The starting design is an 86-residue helical minibinder, and its target is a protein-tyrosine-phosphatase from Xanthocytophaga.

Target: MVKILFVCLGNICRSPLAEGIFNHLVVKKGLQNVLISRSAGTADYHIGEPADRRTIKVARKHGIEIHHEGSQLSENDFQEYDYIVAMDHSNYLNITRHPGYISSRAVVVMMRNFDTAASDLNVPDPYFGSMDGFERVYHMLMKANEGFIEFLTEKHHLNKTSGEQ

Starting design: MSPEDRERRERYAALFAEFAEEIESLPPGRRLKKAFLDPNMFGLLRRMGMSASEASRFADAFVELYERNGGDLDAALDEILEEIFA

Co-folded model of the target and the binder:
């Protein structure tokens, strides 16, 4: 089982959406027994809270149900996960400055590293914007997650072994 | 080398220089730097137009070159650039 942790600031907009998209794509590819994701925030602002209702709405529009409770990145996460994926550069700096980083088992990487069309590797924070911002973030995360699953498939030699059903 | 290949090579070299700067900003230690190399070289090569299988093969080769050069990042980047345009 390869474990992925998506990380943004508050864990109510970007990282829960990345988690929902990732897990949805994994099921579609028949990889749910070998790939799984969760999400966390660098801040403690929204611990215990559900995802932002606009995040839930944009995910649902695209056929993805999000069941989420906010959490904060902890030292144990650096030992539990194989990949910690930052949404933007500020998230990345906070992760790599975390006390857990120096002994981390997890590889820390930017989400849009895997977006083949990106020139800017940041996923913008949609919190203070309109639903159009949430839709744009959805499409960025979809493309980046597709590329990330390609990377994981190559790196971990993941072949869909289930026959067509 | 055609003028088009020379231009492509120069673009790769420029992006590899930016990549090297990012890696040098990481804490000292080959373990953390090595862990950074594979996924980020893969992503870089994908964004430069390689297929997933090509990017995977060159990223793996790059990590091997980094280890073989005793953690000399510049040497590994020069060598992988030569392999890409060989």
């Amino acid at each position: 089982m390869v474990k992925i942790l998506f990380v943004c600031l508050g864990n109510i907009c970007r990282s829960p959406l990345a988690e929902g998209i990732f897990n949805h794509l994994v099921v579609k590819k028949g990889l749910q027994n070998v790939l799984i994701s969760r999400s966390a925030g660098t801040a403690d602002y929204h611990i215990g809270e559900p995802a932002d209702r606009r995040t839930i709405k944009v995910a649902r529009k695209h056929g993805i149900e999000i069941h989420h409770e906010g959490s904060q990145l902890s030292e144990n996460d650096f030992q539990e996960y194989d990949y910690i994926v930052a949404m933007d550069h500020s998230n990345y700096l906070n992760i790599t400055r975390h006390p857990g980083y120096i002994s981390s088992r997890a590889v820390v990487v930017m989400m849009r590293n895997f977006d083949t069309a990106a020139s800017d590797l940041n996923v913008p924070d949609p919190y203070f914007g309109s639903m159009d911002g949430f839709e744009r973030v959805y499409h960025m995360l979809m493309k980046a997650n597709e590329g990330f699953i390609e990377f994981l498939t190559e790196k971990h030699h993941l072949n869909k072994t289930s026959g067509e059903q | 080398m055609s003028p088009e290949d020379r231009e492509r090579r120069e673009r790769y070299a420029a992006l590899f220089a930016e990549f090297a700067e990012e890696i040098e900003s990481l804490p000292p230690g080959r373990r953390l730097k090595k862990a950074f190399l594979d996924p980020n070289m893969f992503g870089l090569l994908r964004r430069m137009g390689m297929s997933a299988s090509e990017a995977s093969r060159f990223a793996d080769a790059f990590v091997e070159l980094y280890e073989r050069n005793g953690g000399d990042l510049d040497a590994a980047l020069d060598e992988i650039l030569e392999e890409i345009f060989a």

The binder's second helix makes most of the interface. Its Pro39 and Phe42 lie on a hydrophobic patch formed by target Val107, Phe114 and Phe151, and its Arg47 hydrogen-bonds to target Asn113. Binder Asp38 and Arg46 form salt bridges with target Lys155 and Glu150, respectively. On one flank, the preceding loop meets the target around Tyr101; on the other, the third helix rests against target Glu150 and Glu154.

All structures here are predictions, and each substitution's effect comes from comparing computed interface scores, with nothing measured. Every mutant is built on and compared with the parent sequence, the best design up to that point.

## Mutant 1: R31D, L32F, A52L, S53P

The combination of R31D, L32F, A52L and S53P is a poorer predicted binder than the starting design. Binder Arg31 hydrogen-bonds to the backbone of target Ile102 and Ser104, which the short, acidic aspartate fails to do. Phe32 keeps leucine's contact with target Tyr101 but loses Ile102. In the third helix, Leu52 extends to target Glu154, while Pro53 makes no lasting contact. A looser grip by the loop is a plausible cause, though the four effects cannot be separated.

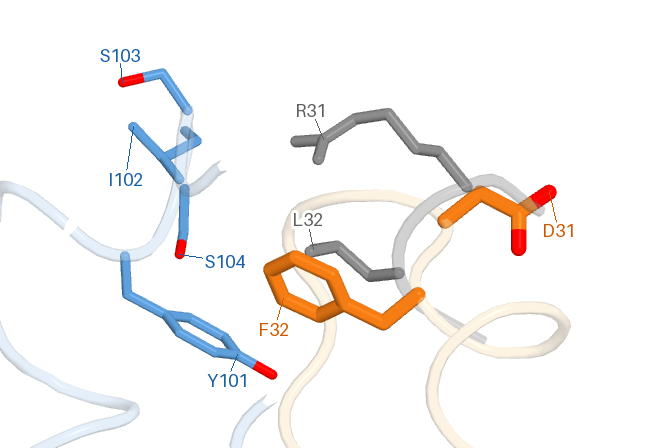
L32F and R31D near target Tyr101, Ile102 and Ser104, with old side chains in gray, new ones in orange and target residues in blue. Here and below, any dashes link polar atoms that lie close in one sampled model; the text goes by what most predictions agree on, which may be fewer bonds.

## Mutant 2: P39V

With P39V, computed binding goes up. Proline at this second-helix position touches target Val107 and Phe151; valine trades Val107 for Val109 and Phe114, keeping Phe151 and the backbone hydrogen bond to Asn113. Its branched side chain probably fills the hydrophobic patch better, outweighing the loss of binder Arg31's bond to target Ile102. This mutant becomes the parent sequence.

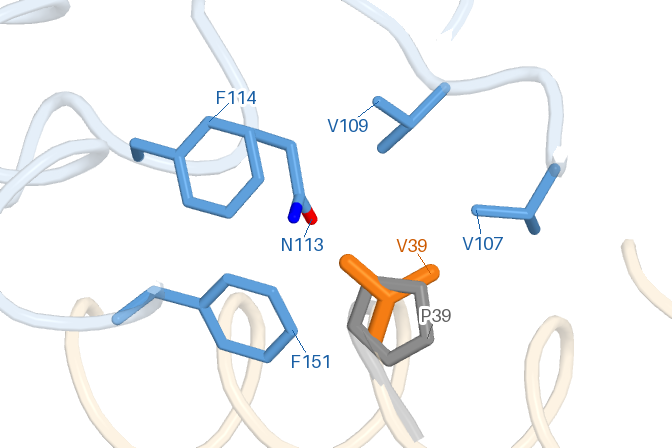
P39V among target Val107, Val109, Asn113, Phe114 and Phe151.

## Mutant 3: R31D, V39A, G43A, R47Q

Together, R31D, V39A, G43A and R47Q are predicted to impair binding severely. The model cannot place this binder reliably, so only the old contacts offer clues. The substitutions shrink the valine on the hydrophobic patch and remove the arginines that bond to target Ser104 and Asn113. They also add a methyl group where binder Gly43 grazes Asn113. Any of these could contribute.

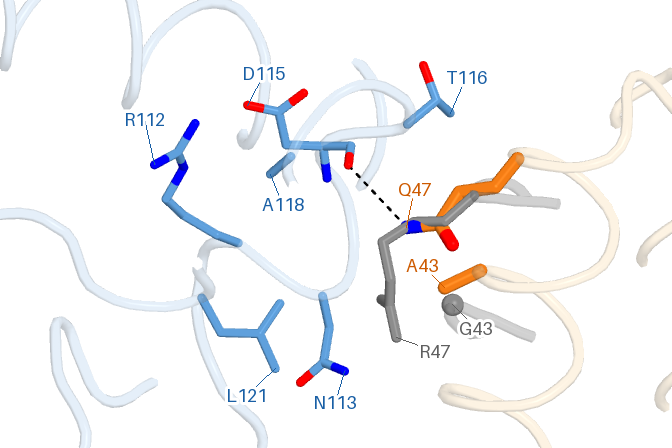
R47Q and G43A near target Asn113, Thr116, Ala118 and Leu121.

## Mutant 4: S53R

S53R is predicted to be neutral. Serine in the third helix only brushes target Glu154, and arginine does the same, forming no salt bridge despite its complementary charge. Ser53 stays.

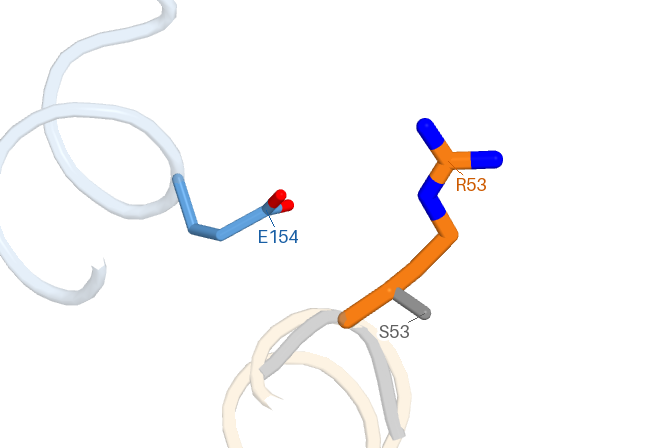
S53R beside target Glu154.

## Mutant 5: S25R, P27N, K33R, F36H

The mutant carrying S25R, P27N, K33R and F36H scores above the parent sequence. Binder positions 25 and 33 previously had no lasting contacts. Now Arg25 hydrogen-bonds to target His89, and Arg33 to the backbone of target Ser104, Arg105 and Ala106. Where Phe36 only skimmed the surface, histidine sits against target Val107 and uses its polar ring to bond with Tyr92.

Binder Leu26 also meets target His89. Against these gains, Asn27 lacks proline's backbone bond to target Tyr101, and binder Ser56 eases off target Glu154. The added polar contacts may explain the result, but no single substitution can be credited. All four are carried forward.

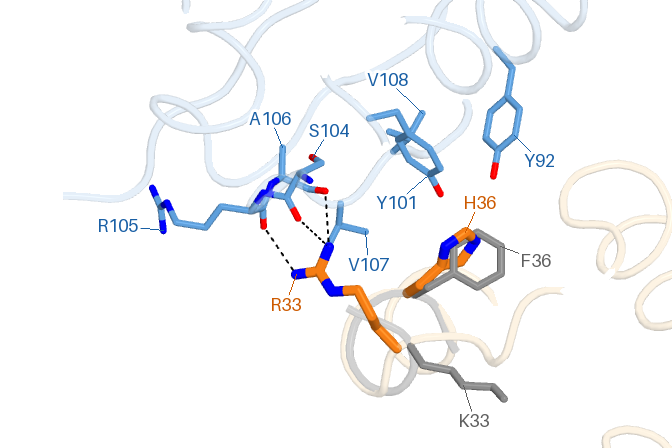
F36H and K33R with target Tyr92 and the stretch from Ser104 to Val108.

## Mutant 6: S56A

S56A leaves computed binding essentially unchanged. In the third helix, alanine settles against target Glu154, where serine just skims Glu154 and Lys155. The hydroxyl appears dispensable, but the parent sequence is retained.

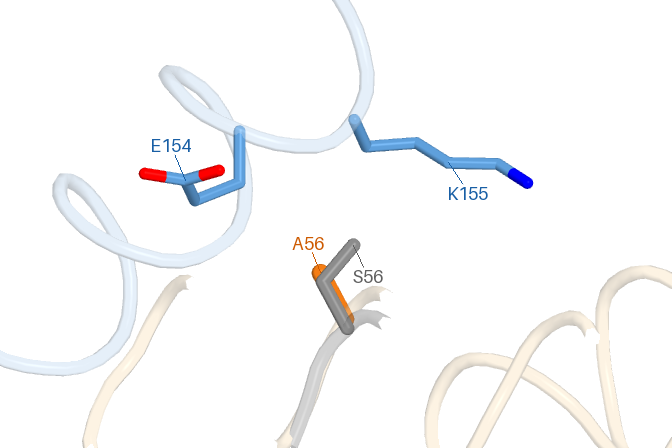
S56A next to target Glu154 and Lys155.

## Mutant 7: R33W

R33W is predicted to be beneficial. Yet tryptophan gives up arginine's bonds to the backbone of target Ser104, Arg105 and Ala106 and makes no stable contact itself. Binder Arg25 and Leu26 also leave target His89.

The gains lie next door: binder Arg31 now lies against target Tyr101 and bonds to the Ser104 backbone, while binder Leu32 meets target Arg105. The bulky ring may act indirectly, favoring a better seating of the loop. Trp33 enters the parent sequence.

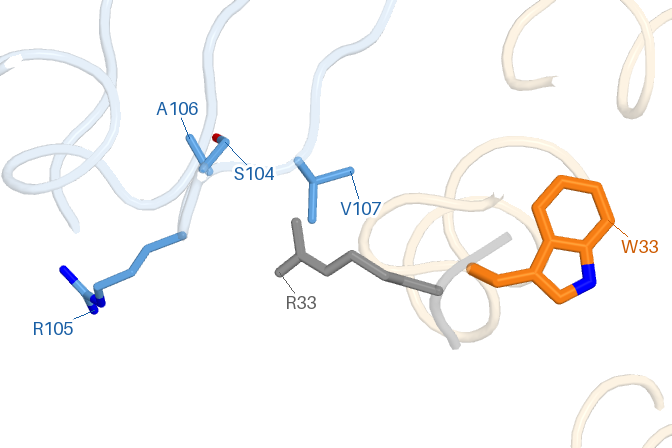
R33W near target Ser104, Arg105, Ala106 and Val107.

## Mutant 8: N40A

Computed binding goes down sharply with N40A. Asn40, in the second helix, only grazes target Val109 and Asn113, and alanine still grazes Asn113, so local contacts hardly explain the drop. Further away, binder Arg31 and Leu32 lose the contacts they gained with R33W, while binder Leu26, Trp33 and His36 pick up target His89, Ser104 and Val107, respectively. Asparagine may help set how the binder sits, and it is kept.

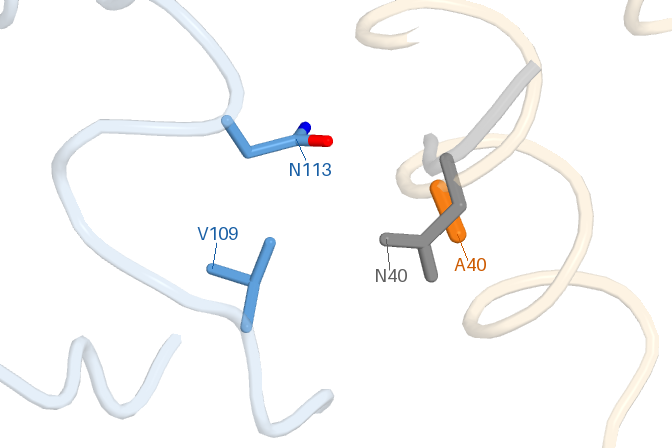
N40A beside target Val109 and Asn113.

## Mutant 9: S53H

The S53H mutant scores level with the parent sequence. Histidine makes a hydrogen bond to target Glu154 that serine lacks, but at the rim of the interface such a bond may do little more than replace one to water. It is not adopted.

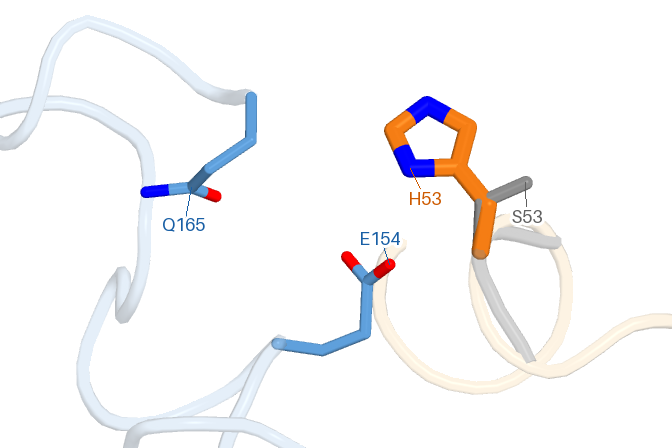
S53H with target Glu154 and Gln165.

## Mutant 10: R47L

R47L yields a far poorer predicted binder, with no reliable placement on the target. Arg47 hydrogen-bonds to both the side chain and backbone of target Asn113 while lying along Thr116, Ala118 and Leu121. Leucine offers hydrophobic surface but has neither the reach nor the side-chain donors. This single substitution suggests that Arg47 is an anchor, and that its loss could have sufficed to undo mutant 3.

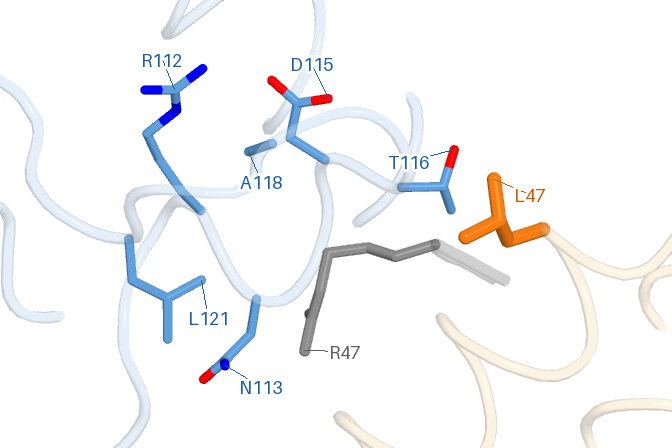
R47L near target Asn113, Thr116, Ala118 and Leu121.

## Mutant 11: D38E

D38E makes no appreciable difference to predicted binding. The longer glutamate keeps the salt bridge to target Lys155 and adds packing against it, but binder Asp60 loses its own bridge to that lysine. The changes may cancel, and Asp38 remains.

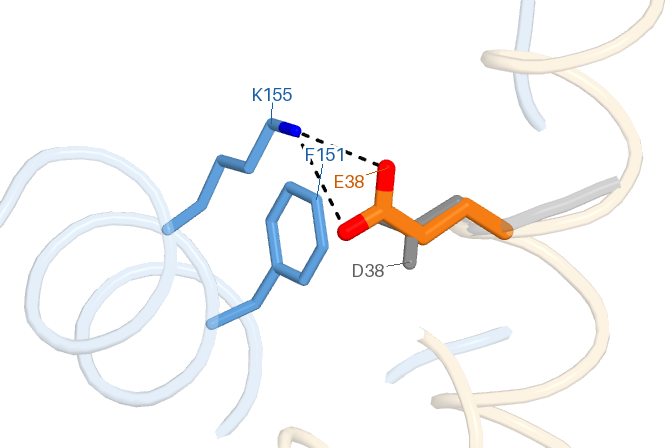
D38E beside target Phe151 and Lys155.

## Mutant 12: S53R

Introduced into the current parent sequence, S53R is again predicted to be neutral. Like serine, arginine makes only glancing contact with target Glu154, so the intervening substitutions seem to have created no use for its charge.

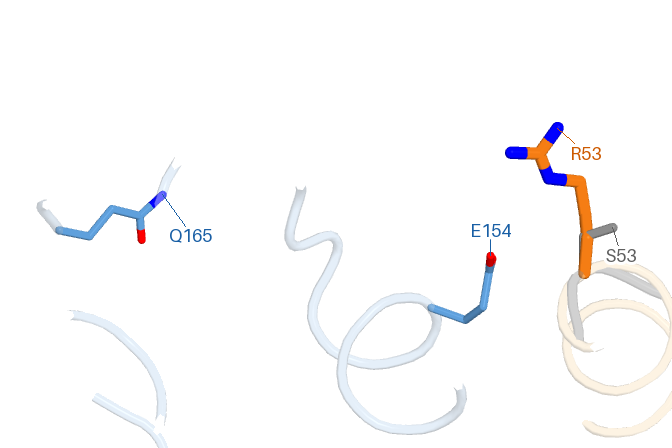
S53R near target Glu154 and Gln165.

## Mutant 13: L26G, A35E, N40F, L44R

L26G, A35E, N40F and L44R jointly score far below the parent sequence. Gly26 gives up leucine's packing on target Tyr92. The charged Glu35 and Arg44 lose their predecessors' light contacts with target Val107 and Asn113, respectively, and Phe40 only brushes Asn113 despite its size. Binder His36 gains target Val107, but binder Arg31 and Leu32 lose the same contacts as in N40A. That echo points toward position 40, without clearing the other substitutions.

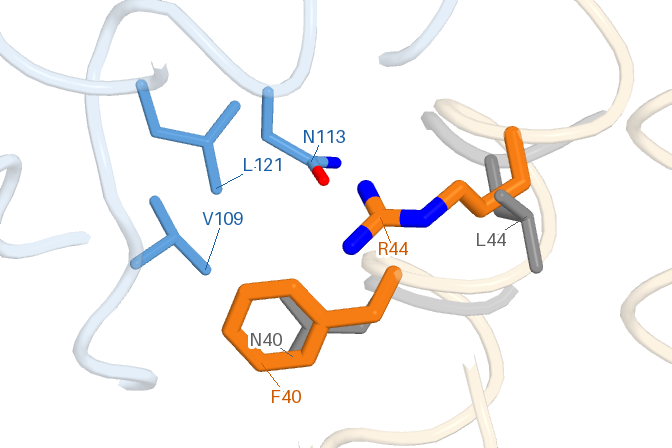
N40F and L44R near target Val109, Asn113 and Leu121.

## Mutant 14: F58W

F58W neither improves nor impairs predicted binding. Neither ring engages the target from this third-helix position, so the extra bulk apparently goes unused. Phe58 is retained.

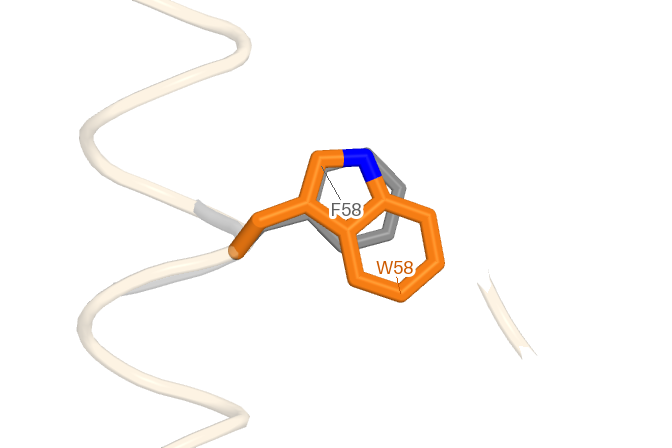
F58W, with no target residue close enough to be drawn.

## Mutant 15: S56A

In this background, S56A scores about the same as the parent sequence. Both side chains rest on target Glu154, and the backbone hydrogen bond that Ala56 adds to target Lys155 brings no clear computed gain. Ser56 stays.

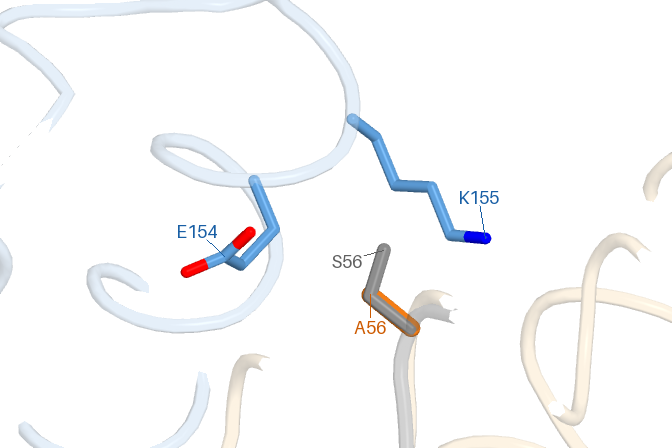
S56A alongside target Glu154 and Lys155.

## What the predictions favor

The best design is mutant 7, a far better predicted binder than the start, with a confidently modelled interface. It differs from the start by S25R, P27N, K33W, F36H and P39V.

Final design: MSPEDRERRERYAALFAEFAEEIERLNPGRRLWKAHLDVNMFGLLRRMGMSASEASRFADAFVELYERNGGDLDAALDEILEEIFA

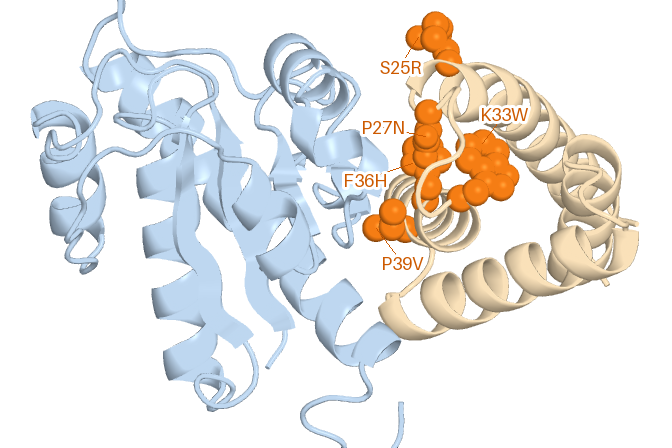
The final complex, with the target in pale blue, the binder in pale orange and side chains that differ from the start as orange spheres.

The predictions favor an interface centered on the second helix. Binder position 39 does better with valine than proline against target Val109, Phe114 and Phe151, with the aromatic Phe42 alongside. Position 47 favors arginine, long enough to lie along target Thr116 and Leu121 while bonding to Asn113. Asn40 is worth keeping despite its slight contacts. Around this core, either acid serves at position 38 opposite target Lys155, and binder Arg46 pairs with target Glu150, though it was never varied.

On the loop side, the best design places Leu26 on target Tyr92, Asn27 and Arg31 at target Tyr101, and Leu32 along target Arg105 to Val107. Arg31 also bonds to the target backbone, and tryptophan is preferred to arginine at position 33, apparently for its effect on these neighbors.

The changes to avoid are leucine at 47 and alanine at 40 and, less certainly because they came only in combinations, aspartate at 31, glycine at 26 and added charges at 35 and 44. Binder positions 53, 56 and 58 tolerate the substitutions tried, but extra hydrogen bonds or bulk there bring no predicted benefit.